Scientist: A tryptophan sits among leucines and glutamates at this largely helical site on the bacterial ribonuclease VapC. Our binder is a nanobody, numbered sequentially along its chain rather than by an antibody scheme.

The target is: MNYLLDTNVISELVAEQPSQKVVEWIDTLTDERIYLSAITIGELKKGIEKLPASQRKELLREWLTEELLIRFAGRILSIDTAVMLTWGQLTATLEQRGRKLPAMNSLIVALALQGGFTLVTRNAADFRDTGVTVLNPWL

The starting nanobody is: EVQLVESGGGLVQPGRSLTLSCAASGFTFFLAAYGWYRQAPGKQRELVAAIVPKRTDYADSVKGRFTISRDNAKNSIYLQMNSLRPEDTALYYCAASRLFGDPPYWGQGTQVTVSS

Predicted starting complex, target first:
């Protein structure tokens, strides 16, 4: 089983006091089963750059480039034409049912569907009835 | 589960060198701060060297003699100890932590003994 982590999972794992359930769940896995999206990289960079100037901000910048990107080289999913075709089908289907997802959520679902990933997120309800398998490690 | 395993300790003569290694295993991508600590008999554990991305820090007693390094690809941390002195004799522990997390993970330690 291969997993695509939503940004909130990464944010939890670098928090000062992360949920024990999330830590225990991730400890059952090996690195090769875990994927990130380019969306998550972008969201992490944005969140870091919004921080006030501090040693914490600089350490997070360096962690992103010197640890996370290196550790996940080859396992960061890009948004390409194939993903966007999946996204078009997904969003058309959802809108015909009267449902509209925020753009970032629908893109993450498209990545997960295209690659056959289980989406791992705190916000499992946001992805209900999208056709993606969802895991909430907080529960 | 994250585990740290030290190796490379031993008995050496003053003035000689040793390299300590620490291998990290488990799901470790969230670890970002690493250190070597030492504890001599009857003394408190003290920081010897620390490394975070692009920064190192050393105890004054080892500056210029010891070098901490990290090989992210091998998930390993090293301590190069040159010009060893009898006062460097101690049980050396590898430590790693999440970027902002507490407490750190600890290894079981490797003994370094410096005597003629």
């Amino acid at each position: 089983m291969n997993y695509l982590l939503d940004t909130n999972v990464i944010s939890e794992l670098v928090a000062e006091q992360p949920s024990q359930k999330v830590v225990e769940w991730i400890d059952t896995l090996t690195d090769e089963r875990i994927y990130l999206s380019a969306i998550t990289i972008g969201e992490l960079k944005k969140g870091i750059e919004k921080l006030p100037a501090s040693q914490r901000k600089e350490l997070l910048r360096e962690w992103l480039t010197e640890e996370l990107l290196i550790r996940f080289a080859g396992r960061i999913l890009s948004i390409d034409t194939a993903v966007m075709l999946t996204w078009g089908q997904l969003t058309a289907t959802l809108e015909q049912r009267g449902r509209k997802l925020p753009a970032m959520n629908s893109l993450i679902v498209a990545l997960a569907l295209q690659g056959g990933f289980t989406l791992v997120t705190r916000n499992a309800a946001d992805f209900r009835d999208t056709g993606v398998t969802v895991l909430n490690p907080w529960l | 589960e994250v585990q740290l395993v030290e190796s490379g300790g031993g008995l050496v003569q003053p003035g000689r060198s040793l390299t300590l290694s620490c291998a990290a295993s488990g799901f470790t991508f969230f670890l970002a701060a690493y250190g070597w600590y030492r504890q001599a008999p009857g003394k408190q554990r003290e920081l010897v060297a620390a490394i975070v991305p692009k920064r190192t820090d050393y105890a004054d007693s080892v500056k210029g003699r010891f070098t901490i390094s990290r090989d992210n690809a091998k998930n390993s941390i090293y301590l190069q100890m040159n010009s060893l002195r009898p006062e460097d004799t101690a049980l050396y522990y590898c430590a790693a932590s999440r970027l902002f997390g507490d407490p750190p993970y600890w290894g079981q330690g490797t003994q370094v003994t410096v005597s003629s």

How do they meet?

Colleague: The structures and binding outcomes here are all computed, not measured. The binder's CDR1 loop covers a hydrophobic patch around target Ile26 and Phe72. CDR2 faces the acidic Glu62 and Glu66, near that tryptophan, Trp63, and CDR3 lies against target Leu59 and Leu60. Each variant is compared with its parent, the best design so far.

Scientist: How would you describe the impact of Pro53Val, in CDR2, on binding?

Colleague: Positive, by prediction, so it is carried forward. Proline touches target Glu62 and Glu66, and valine keeps both while reaching Trp63 and Glu67. The branched side chain may fit this helix face better, although binder Asn72 loses a hydrogen bond to the target backbone.

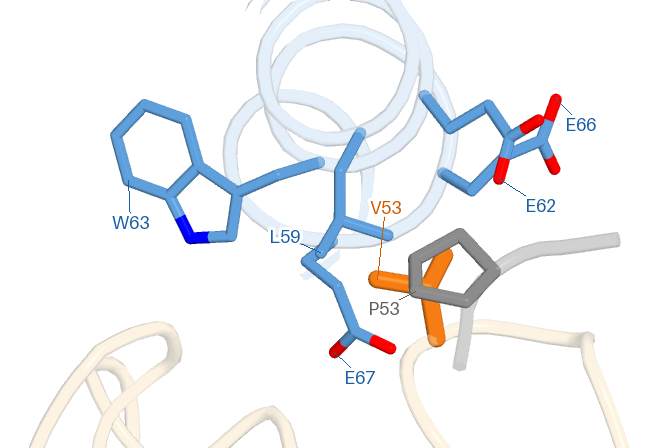
Pro53Val is shown with the old side chain in gray, the new in orange, and target Leu59, Glu62, Trp63, Glu66 and Glu67 in blue. These views use one predicted model apiece and draw its polar contacts as dashes; the text goes by what most predictions agree on, which may be fewer bonds.

Scientist: What are Leu31Ile in CDR1 and Val52Ile in CDR2 likely to do together?

Colleague: They are predicted to enhance binding, and this variant becomes the parent. Leu31 only grazes target Glu67 and Arg71, whereas Ile31 hydrogen-bonds through its backbone to Arg71. Position 52 stays against target Leu59, and binder Phe30 gains contact with target Leu5 and Ile26. CDR1 may settle better, but neither edit can take the credit alone.

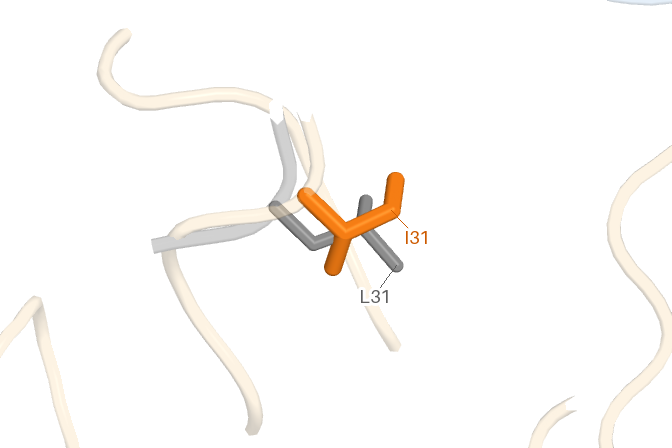
Leu31Ile is shown, with no target residue near enough to draw.

Scientist: What happens to binding if we go with Tyr105Arg in CDR3?

Colleague: Predicted binding gets weaker, so tyrosine stays. It rests against target Asp27 and hydrogen-bonds to it. Arginine forms a salt bridge instead, while binder Leu99 loses touch with target Leu60. Pairing charges apparently doesn't make up for the ring's fit.

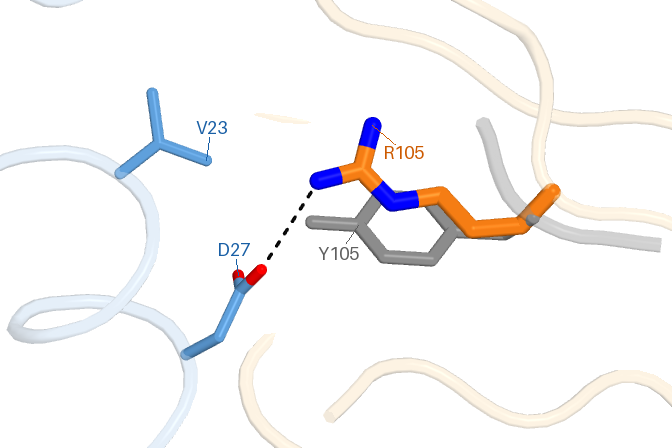
Tyr105Arg is shown beside target Val23 and Asp27.

Scientist: How does the Phe30Met variant, in CDR1, stack up against the parent?

Colleague: Behind it in modelled binding, so it is set aside. Phenylalanine nestles among target Leu5, Ile10, Leu13, Ile26 and Phe72, and methionine retains only Leu13. A slender, flexible chain probably can't fill the space that the broad ring does.

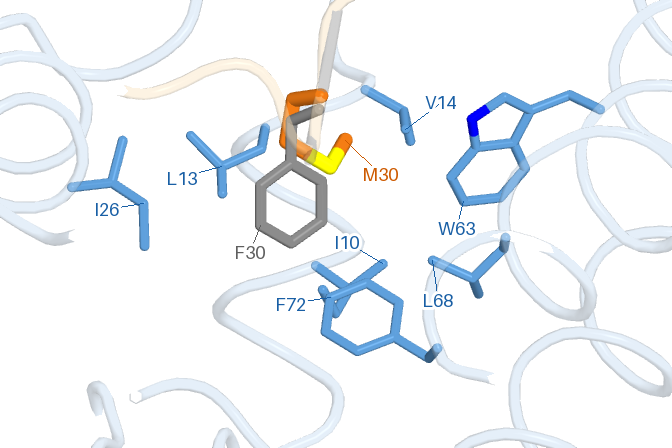
Phe30Met is shown among target residues including Ile10, Leu13, Ile26 and Phe72.

Scientist: Would Phe27Trp in CDR1, with Arg55His in CDR2, make the binder better?

Colleague: Probably not; the prediction is far worse, and neither is kept. Tryptophan extends the phenylalanine's contacts and hydrogen-bonds to the backbone of target Ile26 and Leu29. Histidine trades arginine's salt bridge with target Glu62 for a hydrogen bond and gives up Leu59. Binder Phe30 also loses target Leu5 and Phe72. Either the missing charge or a displaced CDR1 could be responsible.

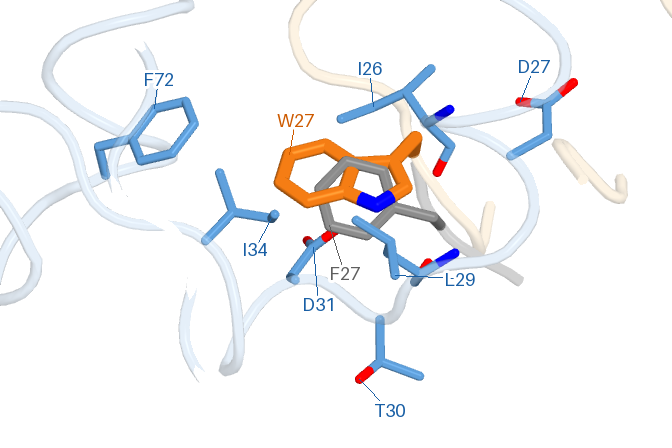
Phe27Trp is shown with target residues including Ile26, Leu29, Ile34 and Phe72.

Scientist: How would you describe the impact of Phe30Asp?

Colleague: Strongly negative, by prediction, so the parent stands. The variant can't be placed reliably on the target, leaving no new contacts to read. A short, charged side chain would presumably pay heavily for shedding water in the phenylalanine's oily pocket.

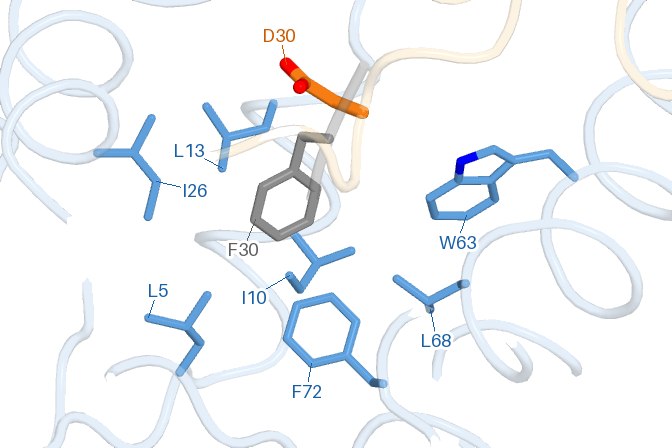
Phe30Asp is shown with target residues including Leu5, Ile10, Leu13, Ile26 and Phe72.

Scientist: What's Phe100Lys, in CDR3, likely to do to binding?

Colleague: It is expected to diminish it greatly, so phenylalanine stays. The ring lies against target Glu16, Arg56, Leu59 and Leu60, while lysine keeps only Glu16. Uncovering the leucines is probably costly, and a positive charge may be unwelcome near Arg56.

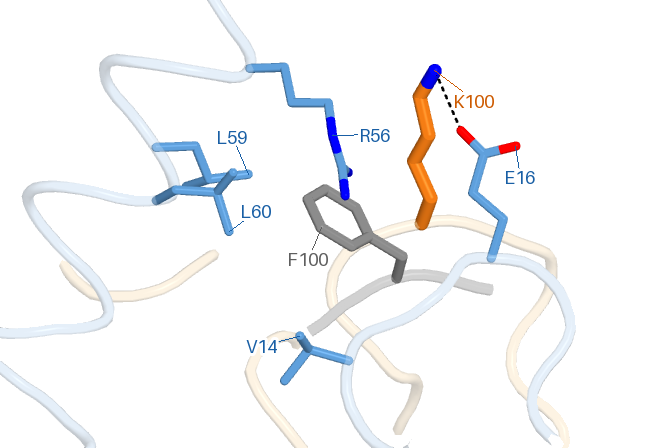
Phe100Lys is shown with target Val14, Glu16, Arg56, Leu59 and Leu60.

Scientist: What happens if we go with Arg55Ser?

Colleague: Modelled binding gets much weaker, and the edit is dropped. Arginine runs alongside target Leu59 and forms a salt bridge with Glu62, whereas serine hardly reaches either. Length and charge both seem useful, which would also fit the variant containing histidine here.

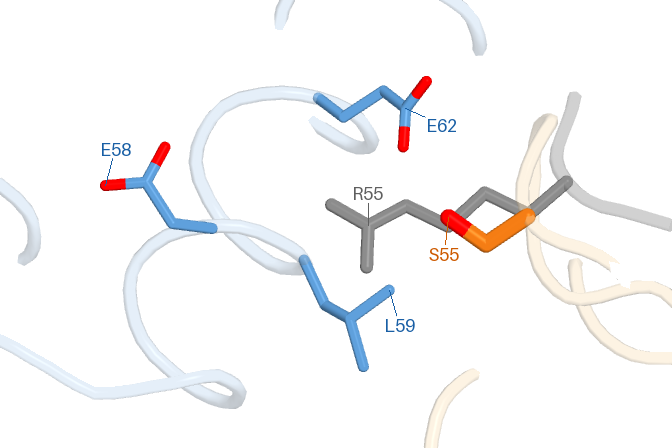
Arg55Ser is shown beside target Glu58, Leu59 and Glu62.

Scientist: How does Phe29Trp, in CDR1, compare with the parent?

Colleague: It falls behind in predicted binding and isn't kept. Phenylalanine touches target Arg71 and Phe72, and tryptophan adds Ile10, Leu13 and Leu68. However, binder Phe30 loses target Leu5 and Phe72, and binder Arg98 loses target Leu13. The larger ring may be competing with its own neighbors for the pocket.

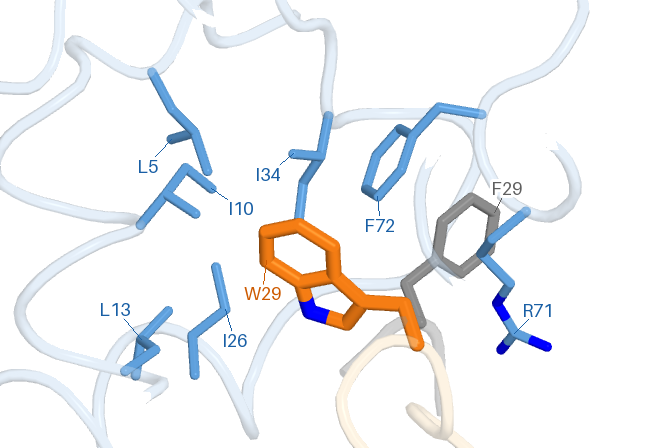
Phe29Trp is shown with target residues including Ile10, Leu13, Arg71 and Phe72.

Scientist: Would Tyr34Glu, also in CDR1, make the binder better?

Colleague: Probably not; it looks far worse in the predictions, so tyrosine remains. Tyrosine merely brushes target Arg71, and glutamate makes no consistent contact, so the contacts don't explain the drop. The ring might help support the binder's own loops.

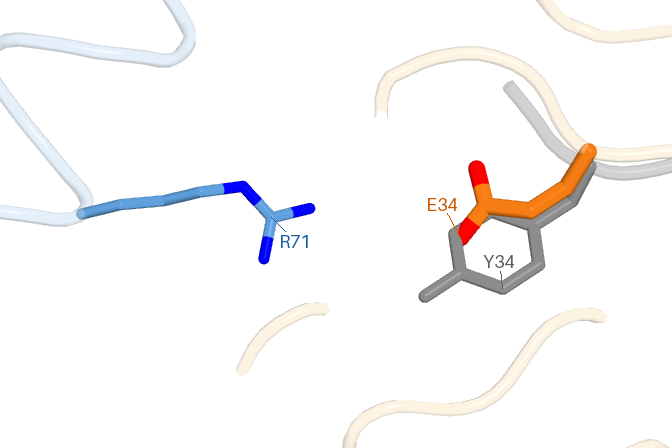
Tyr34Glu is shown near target Arg71.

Scientist: What would you say is the impact of Tyr105Phe?

Colleague: Negative for predicted binding, so the parent is unchanged. Without the hydroxyl, the hydrogen bond to target Asp27 goes, and the ring has no lasting contact. Binder Glu1 loses its backbone hydrogen bond to that aspartate too. Taken with the arginine variant, this suggests the position needs both the ring and its polar tip.

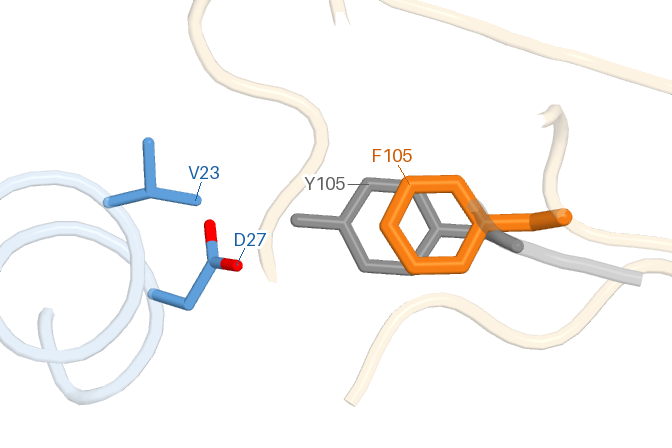
Tyr105Phe is shown beside target Val23 and Asp27.

Scientist: What's Phe30Leu likely to do?

Colleague: It is predicted to diminish binding sharply, and it is set aside. Like methionine, leucine holds only target Leu13 out of the phenylalanine's partners. Being hydrophobic seems insufficient without the ring's reach and flat shape.

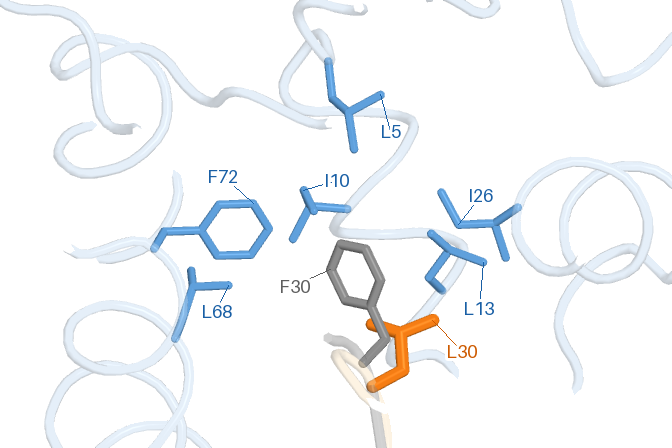
Phe30Leu is shown among target Leu5, Ile10, Leu13, Ile26, Leu68 and Phe72.

Scientist: What happens if we combine Phe29Val in CDR1 with Leu99Phe in CDR3?

Colleague: Computed binding gets much weaker, so neither goes forward. Val29 keeps target Arg71 and Phe72, adding Leu68 and a backbone hydrogen bond to Trp63. Phe99 keeps target Leu59, Leu60 and Trp63 and adds Val14. Elsewhere, binder Thr28 loses its backbone hydrogen bond to target Arg71, and binder Phe30 loses target Leu5. These mixed changes neither explain so large a fall nor single out an edit.

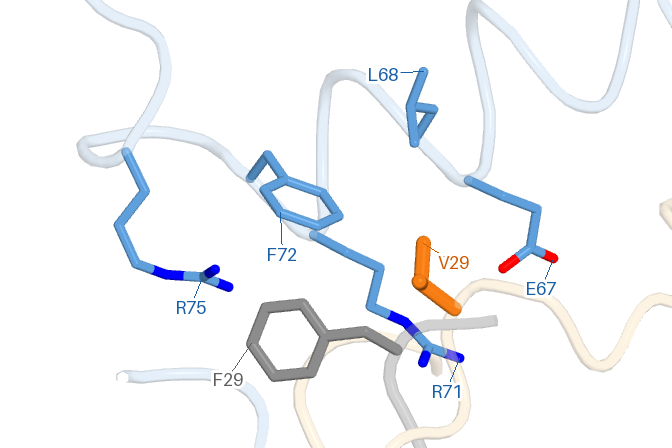
Phe29Val is shown with target Glu67, Leu68, Arg71, Phe72 and Arg75.

Scientist: How does the Arg98Tyr variant, in CDR3, stack up against the parent?

Colleague: Ahead of it in predicted binding, so it becomes the parent. Arginine touches target Leu13 and Pro18, while tyrosine touches Leu13 and Val23. Binder Phe30 also gains target Leu68, and binder Leu99 gains target Val14. An uncharged ring plausibly suits this nonpolar surface better than an arginine with no salt bridge to the target.

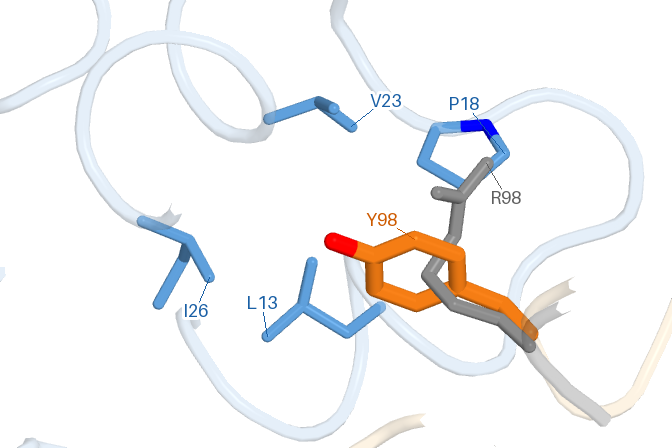
Arg98Tyr is shown with target Leu13, Pro18, Val23 and Ile26.

Scientist: Would Phe29Ala together with Tyr98Arg make the binder better?

Colleague: Probably not; the prediction is worse, and the parent stays. Alanine keeps target Phe72 and makes a backbone hydrogen bond to Asp31, but gives up Arg71 and Arg75. The restored arginine still touches target Leu13 and Val23 and hydrogen-bonds to Leu13's backbone, though binder Leu99 loses target Val14. Undoing a favorable edit probably contributes, so alanine's share is uncertain.

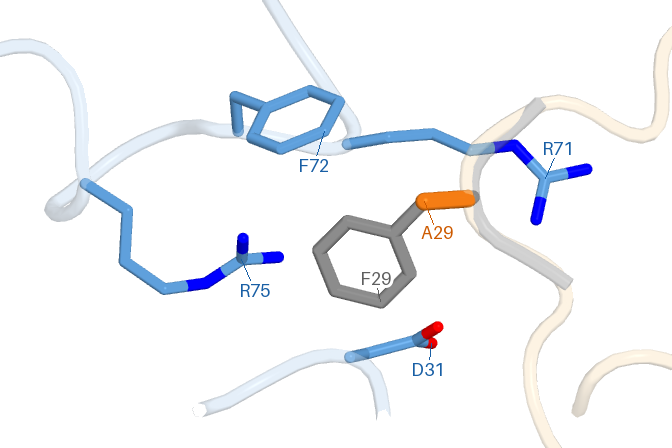
Phe29Ala is shown with target Asp31, Arg71, Phe72 and Arg75.

Scientist: How would you describe the impact of Phe100Gln?

Colleague: Negative, as modelled, so phenylalanine is retained. Glutamine hydrogen-bonds to target Arg56 and still touches Leu59, but loses Val14 and Leu60. As with lysine, a polar side chain seems a poor exchange for hydrophobic coverage.

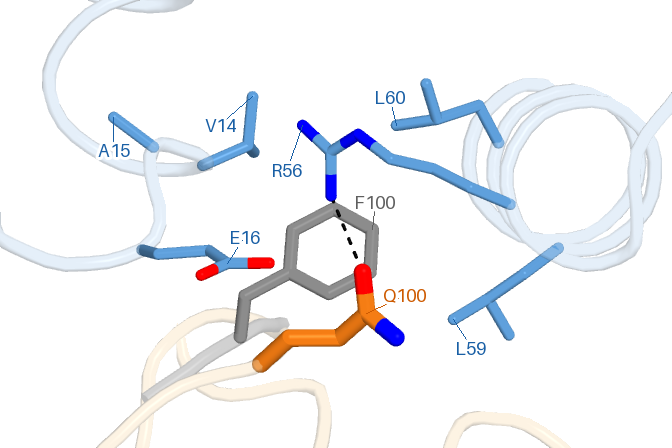
Phe100Gln is shown with target residues including Val14, Arg56, Leu59 and Leu60.

Scientist: Which design comes out best overall?

Colleague: The one carrying Leu31Ile, Val52Ile, Pro53Val and Arg98Tyr. It is predicted to bind far better than the start, and its interface is modelled with confidence.

Its sequence is: EVQLVESGGGLVQPGRSLTLSCAASGFTFFIAAYGWYRQAPGKQRELVAAIIVKRTDYADSVKGRFTISRDNAKNSIYLQMNSLRPEDTALYYCAASYLFGDPPYWGQGTQVTVSS

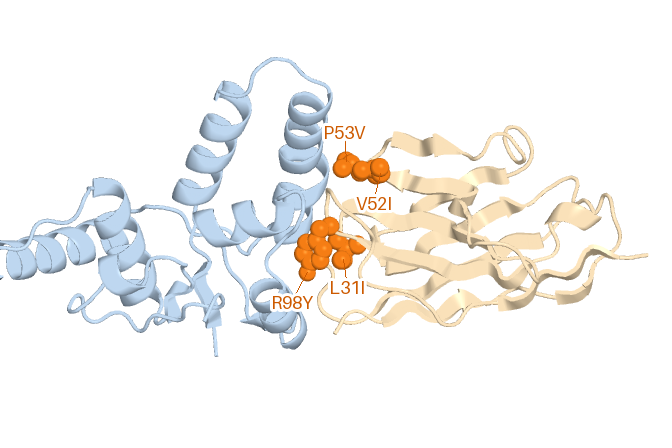
The whole final complex is shown with the target in pale blue, the binder in pale orange, and side chains that differ from the start as orange spheres.

Scientist: So what does this target want from a binder?

Colleague: The predictions favor well-fitted rings on its hydrophobic surfaces. That means binder Phe30 in the pocket around target Ile10, Leu13 and Phe72, binder Phe100 over target Leu59 and Leu60, and binder Tyr98 against target Leu13 and Val23. Beside target Trp63, they prefer valine to proline at binder position 53. For the acidic residues, they favor binder Arg55 reaching target Glu62 and binder Tyr105 hydrogen-bonding to target Asp27.

They also favor keeping binder Phe29 and Tyr34, though the latter scarcely meets the target. They argue against nonaromatic replacements at binder position 30, polar ones at 100, a short neutral one at 55, and extra bulk in CDR1 that gains contacts while Phe30 loses its own.